Nanobody variants against 6-carboxy-5,6,7,8-tetrahydropterin synthase

The target is 6-carboxy-5,6,7,8-tetrahydropterin synthase: MITVTVKHHMSAGHRILGLDGPGSKCANLHGHTFGIEWTFRTDSTDVGAIEFAAVKATLRGWIDEHMDHGYLVDIGDVVLRDFLVAQDLKCFMVSGPPTTERIAATIAHATGRLVAANLIRVTVTEGPHNAATWEAEQ

The starting nanobody, numbered sequentially rather than by an antibody scheme: EVQLVESGGGLVQAGGSLRLSCAASGFTVSEYLMGWYRQAPGKQRVVVASIDPAGYIGYPDSVKGRFTISRDNAKNTVYLQMNSLKPEDTAVYYCAKFGYTISEYDHWGQGTQVTVSS

Predicted structure:
């Protein structure tokens, strides 16, 4: 069994409303360089080398088009959403707080729609100290 | 062509329940950020439930614990179960296919009236 890893990154803004204590500063609009790592399982031959070049291009292109240099926005955060839309600013809508773990799950689901490869894991890092990992169910 | 058809609204006593349905055509509900918003006369619209393709769900505090969004992918249908209804829940409820990015517009149905009497 062989796994293949694709990596990318994005610079994106977000905010997380409703946190108390030390986490409350996440309610300020702020940004990170998010690292993204996809892991795929391949059970077969080396034929996939060309296929994974195409997979890499597709996934990086999707991130670049939809998320990079934009804002990740809770659809229920009407104040922020309406402002970004009115100002014609790039944003990507998610359901609920755009936490690192929701971002990882969102990317994982989009990947399943974009490529046929067997995705088993997505890890999203938020600066040097925080990460969230989505894993496919068995 | 995108179509969303809401049903299940009506008049109900406070404390009662209603189940709203949204039959979708022209797209697959599991591929999009789906949800419900409501608008009462003279008030701004409020997103009261959302479900994304990954299955994450969002509710505002005003309905959390009382409302449940779900979807049936085989029927291409989204539901809103509304329990413990209050008079302040009175509004027109709209099923929505929410836009992901600024270049995508929201789509919504004709709406269904929910009236909660005391």
């Amino acid at each position: 069994m062989i796994t293949v890893t694709v990596k990318h990154h994005m610079s994106a803004g977000h905010r997380i409303l409703g946190l108390d204590g030390p986490g409350s500063k996440c309610a300020n609009l702020h940004g990170h360089t998010f690292g993204i790592e996809w892991t795929f399982r391949t059970d077969s031959t080396d034929v996939g080398a060309i296929e994974f070049a195409a997979v890499k291009a597709t996934l990086r292109g999707w991130i670049d088009e939809h998320m990079d240099h934009g804002y990740l926005v809770d659809i229920g955060d009407v104040v922020l959403r309406d402002f970004l839309v009115a100002q014609d600013l790039k944003c990507f809508m998610v359901s609920g707080p755009p936490t690192t773990e929701r971002i990882a799950a969102t990317i994982a689901h989009a990947t399943g729609r974009l490529v046929a490869a067997n995705l088993i894991r997505v890890t999203v890092t938020e600066g040097p100290h925080n990460a969230a990992t989505w894993e496919a169910e068995q | 062509e995108v179509q969303l058809v809401e049903s299940g609204g009506g008049l109900v006593q406070a404390g009662g329940s209603l189940r709203l349905s949204c039959a979708a055509s022209g797209f697959t509900v599991s591929e999009y950020l789906m949800g419900w918003y409501r608008q009462a006369p003279g008030k701004q619209r409020v997103v009261v439930a959302s479900i994304d393709p990954a299955g994450y769900i969002g509710y505002p505090d005003s309905v959390k614990g009382r409302f449940t969004i779900s979807r049936d992918n085989a029927k291409n249908t989204v539901y809103l179960q509304m329990n413990s209804l209050k008079p302040e829940d009175t509004a027109v409820y709209y099923c929505a296919k929410f836009g992901y990015t600024i270049s995508e517009y929201d789509h919504w149905g004709q709406g269904t009236q929910v009236t909660v009497s005391s």

All structures here are computer models, and every effect on binding is predicted by scoring them, not measured.

1. The first mutant is T101V in CDR3, where the threonine only grazes the target's H66, C91 and F92. It is inferior by the score, so the starting design remains the incumbent, the best so far. Valine keeps just a faint contact with target C91. Since the two side chains are similar in size and shape, the missing hydroxyl is a plausible cause.

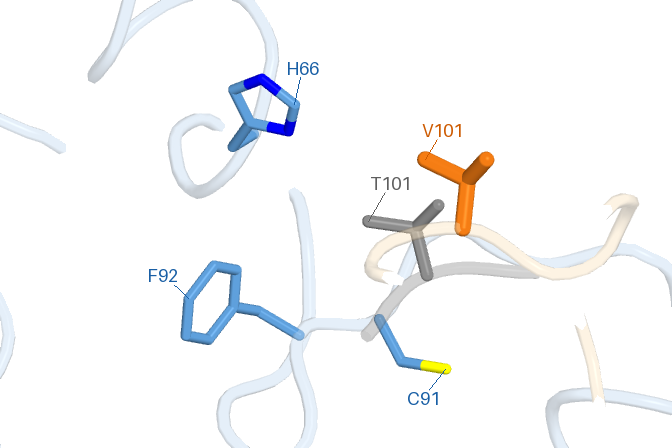
T101V beside target H66, C91 and F92, with the old side chain gray, the new one orange and target residues blue. Here and below, any dashes link polar atoms that lie close in one sampled model; the discussion ignores those that don't recur across predictions.

2. L33H+Y56A+T101S+D106Y spans all three CDRs. In the incumbent, L33 rests against target I75, M93 and V94, while Y56 makes a backbone hydrogen bond to target S95 and leans on R102 and A105. Binder T101 has its light contacts, and D106 forms a salt bridge with target R81. The combination is computed to be strongly unfavorable. No reliable binding pose emerges. Lost hydrophobic packing or the lost charge pair could be responsible, but no replacement can be singled out.

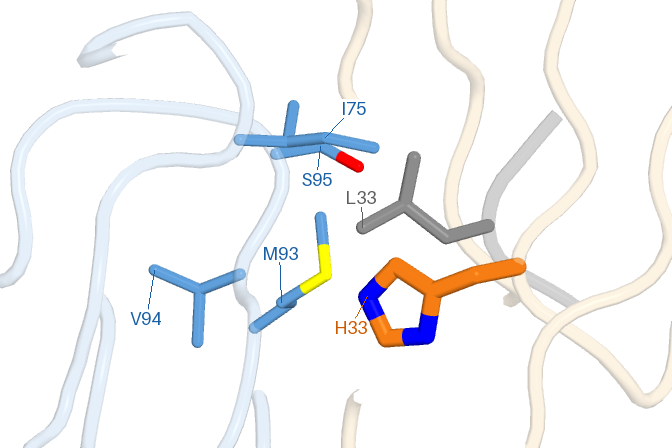
L33H with target I75, M93, V94 and S95.

3. D52N changes a CDR2 aspartate that sits against target S95. By the score, this mutant is far inferior, and it cannot be placed on the target with confidence. Asparagine has nearly the shape of aspartate without the negative charge, which suggests that the carboxylate matters more than its modest contact implies.

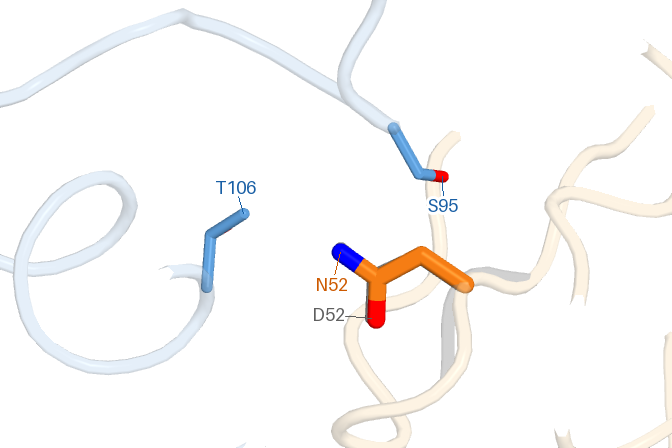
D52N laid onto the incumbent's pose, with target S95 and T106.

4. Next comes I57T+G99A+Y100R+I102L. In CDR2, I57 brushes target S95 and R102, and in CDR3, G99 brushes target R81 and M93. Binder Y100 lies against target F92 and pairs backbone to backbone with M93, while I102 nestles against target V85, D88 and L89. The set is superior by the score and becomes the incumbent. T57 gains a backbone hydrogen bond to target R102, and A99 lightly touches target I75 and M93. R100 keeps the tyrosine's contacts and adds a hydrogen bond to the target's M93 backbone, and L102 extends its packing to target C91. Added hydrogen bonding and a snugger fit may both help, though their shares are unknown.

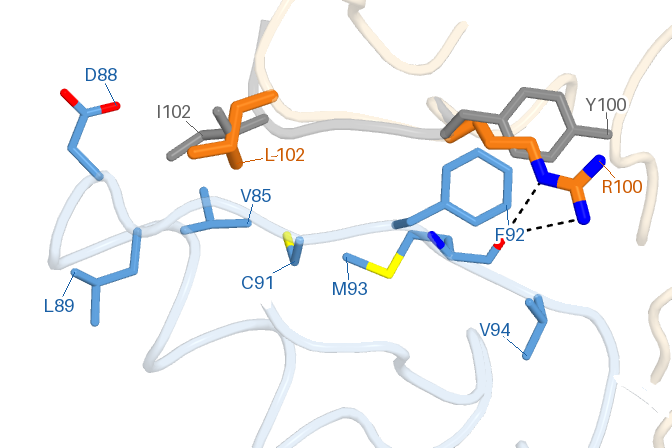
I102L and Y100R with target V85, D88, L89, C91, F92, M93 and V94.

5. D52Y puts an aromatic ring in place of the aspartate beside target S95. The replacement is computed to be highly unfavorable, and the model finds no trustworthy pose. Bulk may add to the problem, but the much smaller asparagine also fares badly, so loss of the carboxylate is the simplest shared explanation.

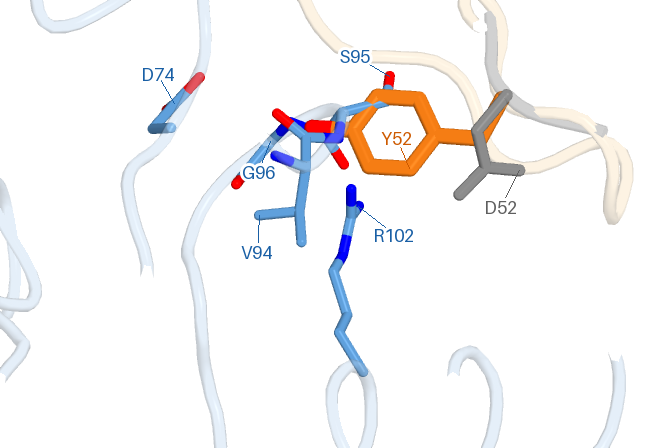
D52Y laid onto the incumbent's pose, with target D74, V94, S95, G96 and R102.

6. P53S replaces a CDR2 proline that rests on target H109. The score rates it inferior. Serine only skims target T106, H109 and R113, and nearby contacts shift. Binder D52 gains hydrogen bonds to target S95 and a salt bridge to R102, while binder L33, S50 and Y56 lose contacts with that serine. Proline probably supplies both packing and a useful constraint on the loop.

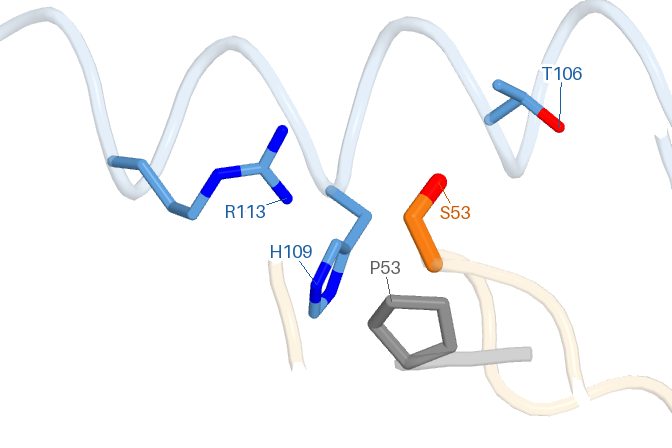
P53S with target T106, H109 and R113.

7. L102M alters the CDR3 leucine seated against target V85, D88, L89 and C91. It is computed to be about neutral, and the incumbent keeps leucine. Methionine still meets target D88 and L89 but trades V85 and C91 for K90. This patch seems to accept several hydrophobic side chains of similar size.

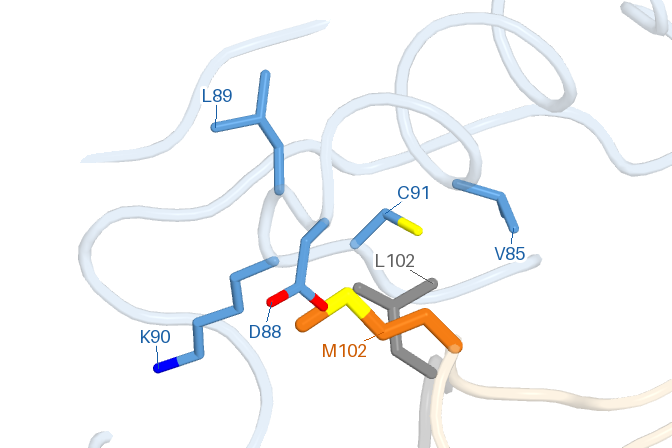
L102M with target V85, D88, L89, K90 and C91.

8. D106E lengthens the acidic CDR3 side chain that pairs with target R81. This replacement is computed to be favorable and joins the incumbent. Glutamate makes the same salt bridge, so the contacts alone do not explain the gain. Its extra methylene may let the charges meet with less strain.

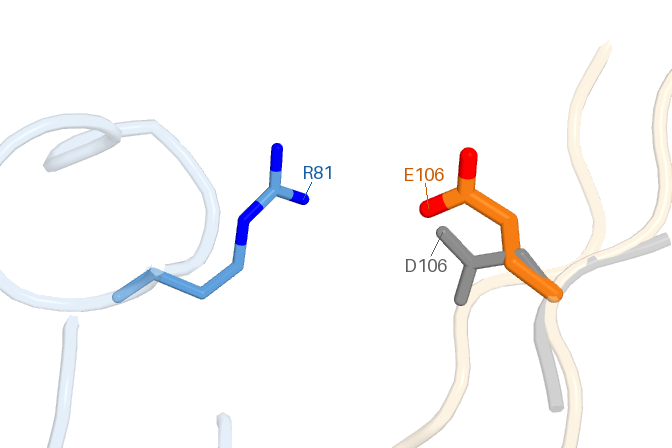
D106E with target R81.

9. T57N changes the CDR2 residue whose backbone hydrogen bonds to target R102. Mutant and incumbent are roughly level by the score, so threonine stays. Asparagine preserves the bond, as might be expected of a main-chain contact. Elsewhere, binder I51 gains a backbone hydrogen bond to target S95, and E106 loses its salt bridge to target R81. These shifts may offset each other.

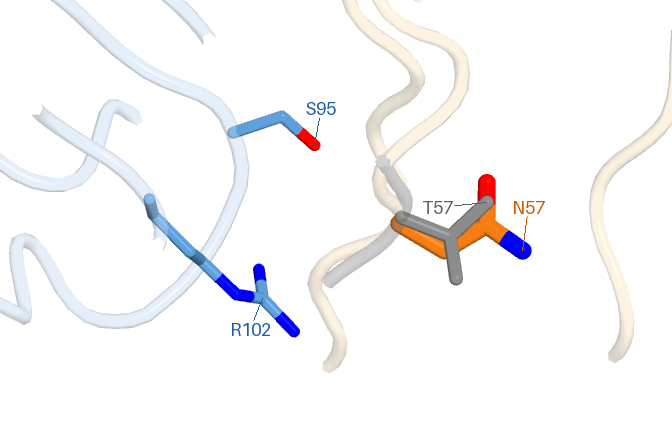
T57N with target S95 and R102.

10. L33W+S50W+Y56D+L102G enlarges two side chains and shrinks two. Binder L33 covers target I75, M93, V94 and S95. Both S50 and Y56 hydrogen bond to target S95, with the tyrosine also touching A105, and L102 occupies the patch around target L89. The mutant proves far inferior by the score and has no dependable pose. The tryptophans could crowd the interface while aspartate and glycine remove packing, but these effects cannot be separated.

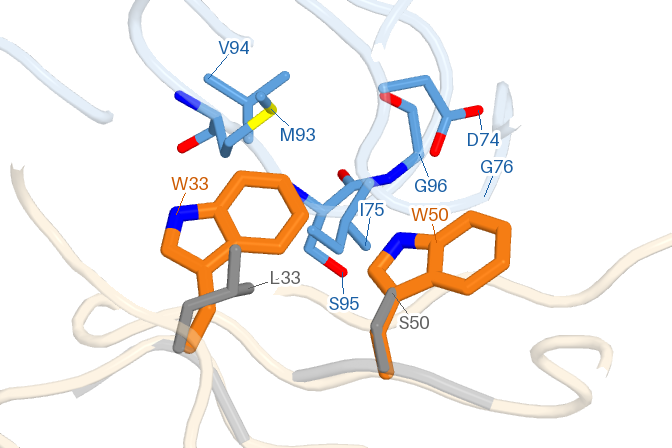
L33W and S50W laid onto the incumbent's pose, with target D74, I75, G76, M93, V94, S95 and G96.

11. T57W brings a large ring system to the position that bonds through its backbone to target R102. The score is essentially unchanged, and the incumbent stands. That bond survives again, while backbone hydrogen bonds to target S95 move from binder S50, Y56 and G58 to I51 and D52. With threonine, asparagine and tryptophan all comparable, position 57 appears to work mainly through its backbone.

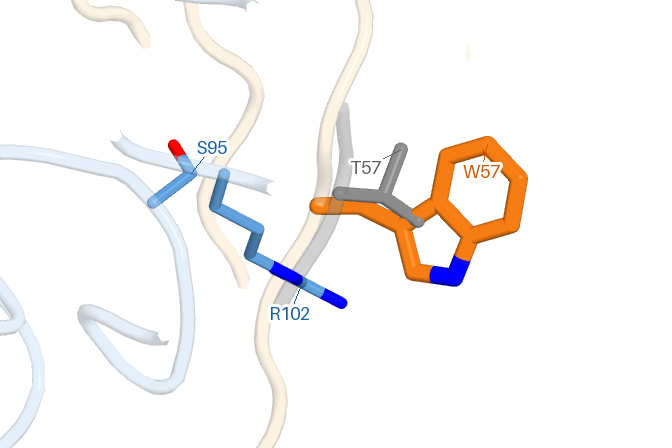
T57W with target S95 and R102.

12. Y32E+A99G+R100Y+Y105K restores two starting residues and puts charges in place of Y32 in CDR1 and Y105 in CDR3, neither of which steadily contacts the target. Binder A99 grazes target I75 and M93, and R100 engages target F92 and M93. Together the replacements are computed to be strongly unfavorable. E32 and K105 find no lasting partner, G99 only brushes target M93, and Y100 lacks arginine's extra hydrogen bond. Binder P53 and A54 also lose contacts with target H109, and the E106 salt bridge disappears. Such scattered losses suggest altered loop shape or docking, with no single replacement clearly to blame.

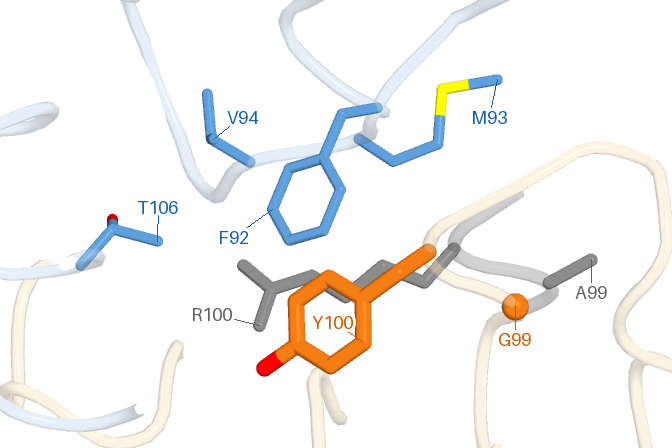
R100Y and A99G with target F92, M93, V94 and T106.

13. Y56Q replaces the CDR2 tyrosine that lies against target A105 and bonds through its backbone to S95. The mutant is superior by the score and takes over as incumbent. Glutamine retains the backbone bond, packs against target R102, and hydrogen bonds to that residue's backbone and to target T106. Binder V47 now meets target I75, while S50 and G58 rearrange their contacts with target S95. A slim, flexible amide likely suits the polar groups on this helix better than a ring does.

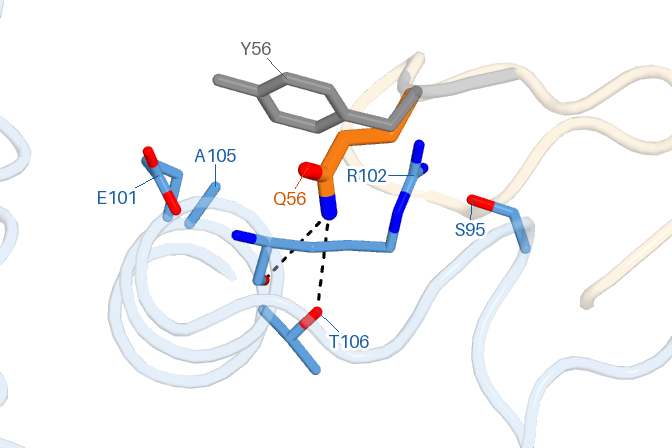
Y56Q with target S95, E101, R102, A105 and T106.

14. S50N+G58L+F98L+A99K involves CDR2 and CDR3. Binder S50 and G58 hydrogen bond to the backbone of target S95, F98 presses on target I75, and A99 just reaches target I75 and M93. The result is computed to be unfavorable by a wide margin, and the pose is too uncertain to interpret. Three small residues grow at once, so crowding is plausible, although losing the phenylalanine ring may also count.

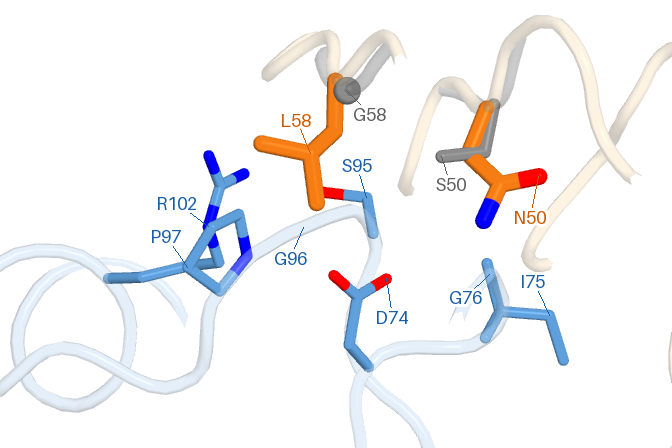
G58L and S50N laid onto the incumbent's pose, with target D74, I75, G76, S95, G96, P97 and R102.

15. E31Y+I51Q+R100D+L102A reaches into every CDR. Binder E31 and I51 make glancing contact with target R113 and S95, respectively. R100 holds target F92 and M93, and L102 sits against target V85, D88, L89 and C91. By the score, the mutant is far inferior. Y31 packs against target R113 and Q51 stays marginal, but D100 keeps only the backbone pairing with target M93, and A102 packs only against target V85. Binder V47 also loses target I75. The thinner CDR3 interface is a likely cause, though no replacement is tested alone.

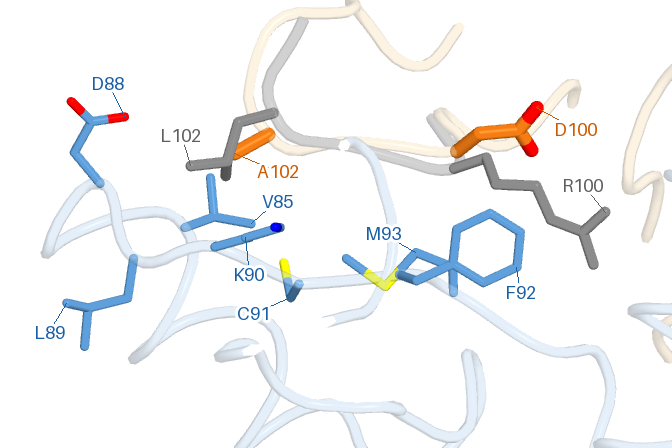
L102A and R100D with target V85, D88, L89, K90, C91, F92 and M93.

The best design overall is mutant 13, which carries Y56Q+I57T+G99A+Y100R+I102L+D106E. It is far superior to the start by the score, and its interface is predicted with confidence.

Its sequence is: EVQLVESGGGLVQAGGSLRLSCAASGFTVSEYLMGWYRQAPGKQRVVVASIDPAGQTGYPDSVKGRFTISRDNAKNTVYLQMNSLKPEDTAVYYCAKFARTLSEYEHWGQGTQVTVSS

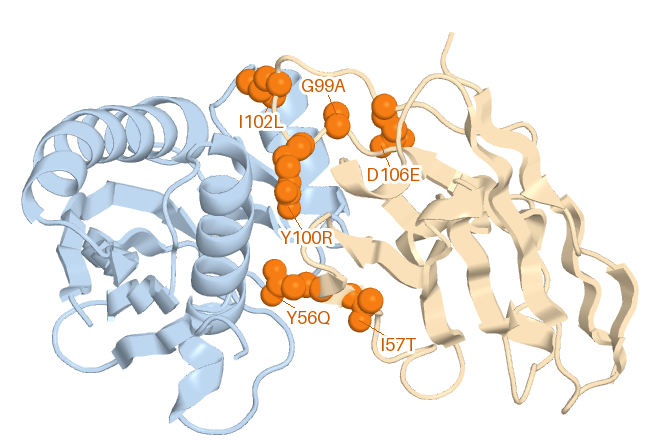
The whole final complex, with the target pale blue, the binder pale orange and side chains that differ from the start as orange spheres.

What this target wants, according to the predictions, is a binder fitted closely around its F92 to S95 stretch and braced against the nearby helices. In CDR3, the favored design uses R100 to pack on target F92 and hydrogen bond to M93, with threonine preferred over valine at 101. It places a medium-sized hydrophobic residue, leucine or methionine, at binder position 102, and glutamate rather than aspartate at 106, facing target R81. Binder Y37 also bonds to that arginine, while the hydrophobic L33, V47 and F98 gather around target I75.

In CDR2, the predictions favor aspartate at 52, proline at 53 beside target H109, and glutamine at 56 to reach target R102 and T106. The binder's small S50 and G58 lie against target S95, whereas binder position 57 tolerates very different side chains.

The clearest thing to avoid is replacing binder D52, followed by P53S and T101V. The predictions also argue against adding bulk around target S95 and against stripping the side-chain contacts of binder positions 100 and 102, although that evidence comes from mutants with several replacements at once.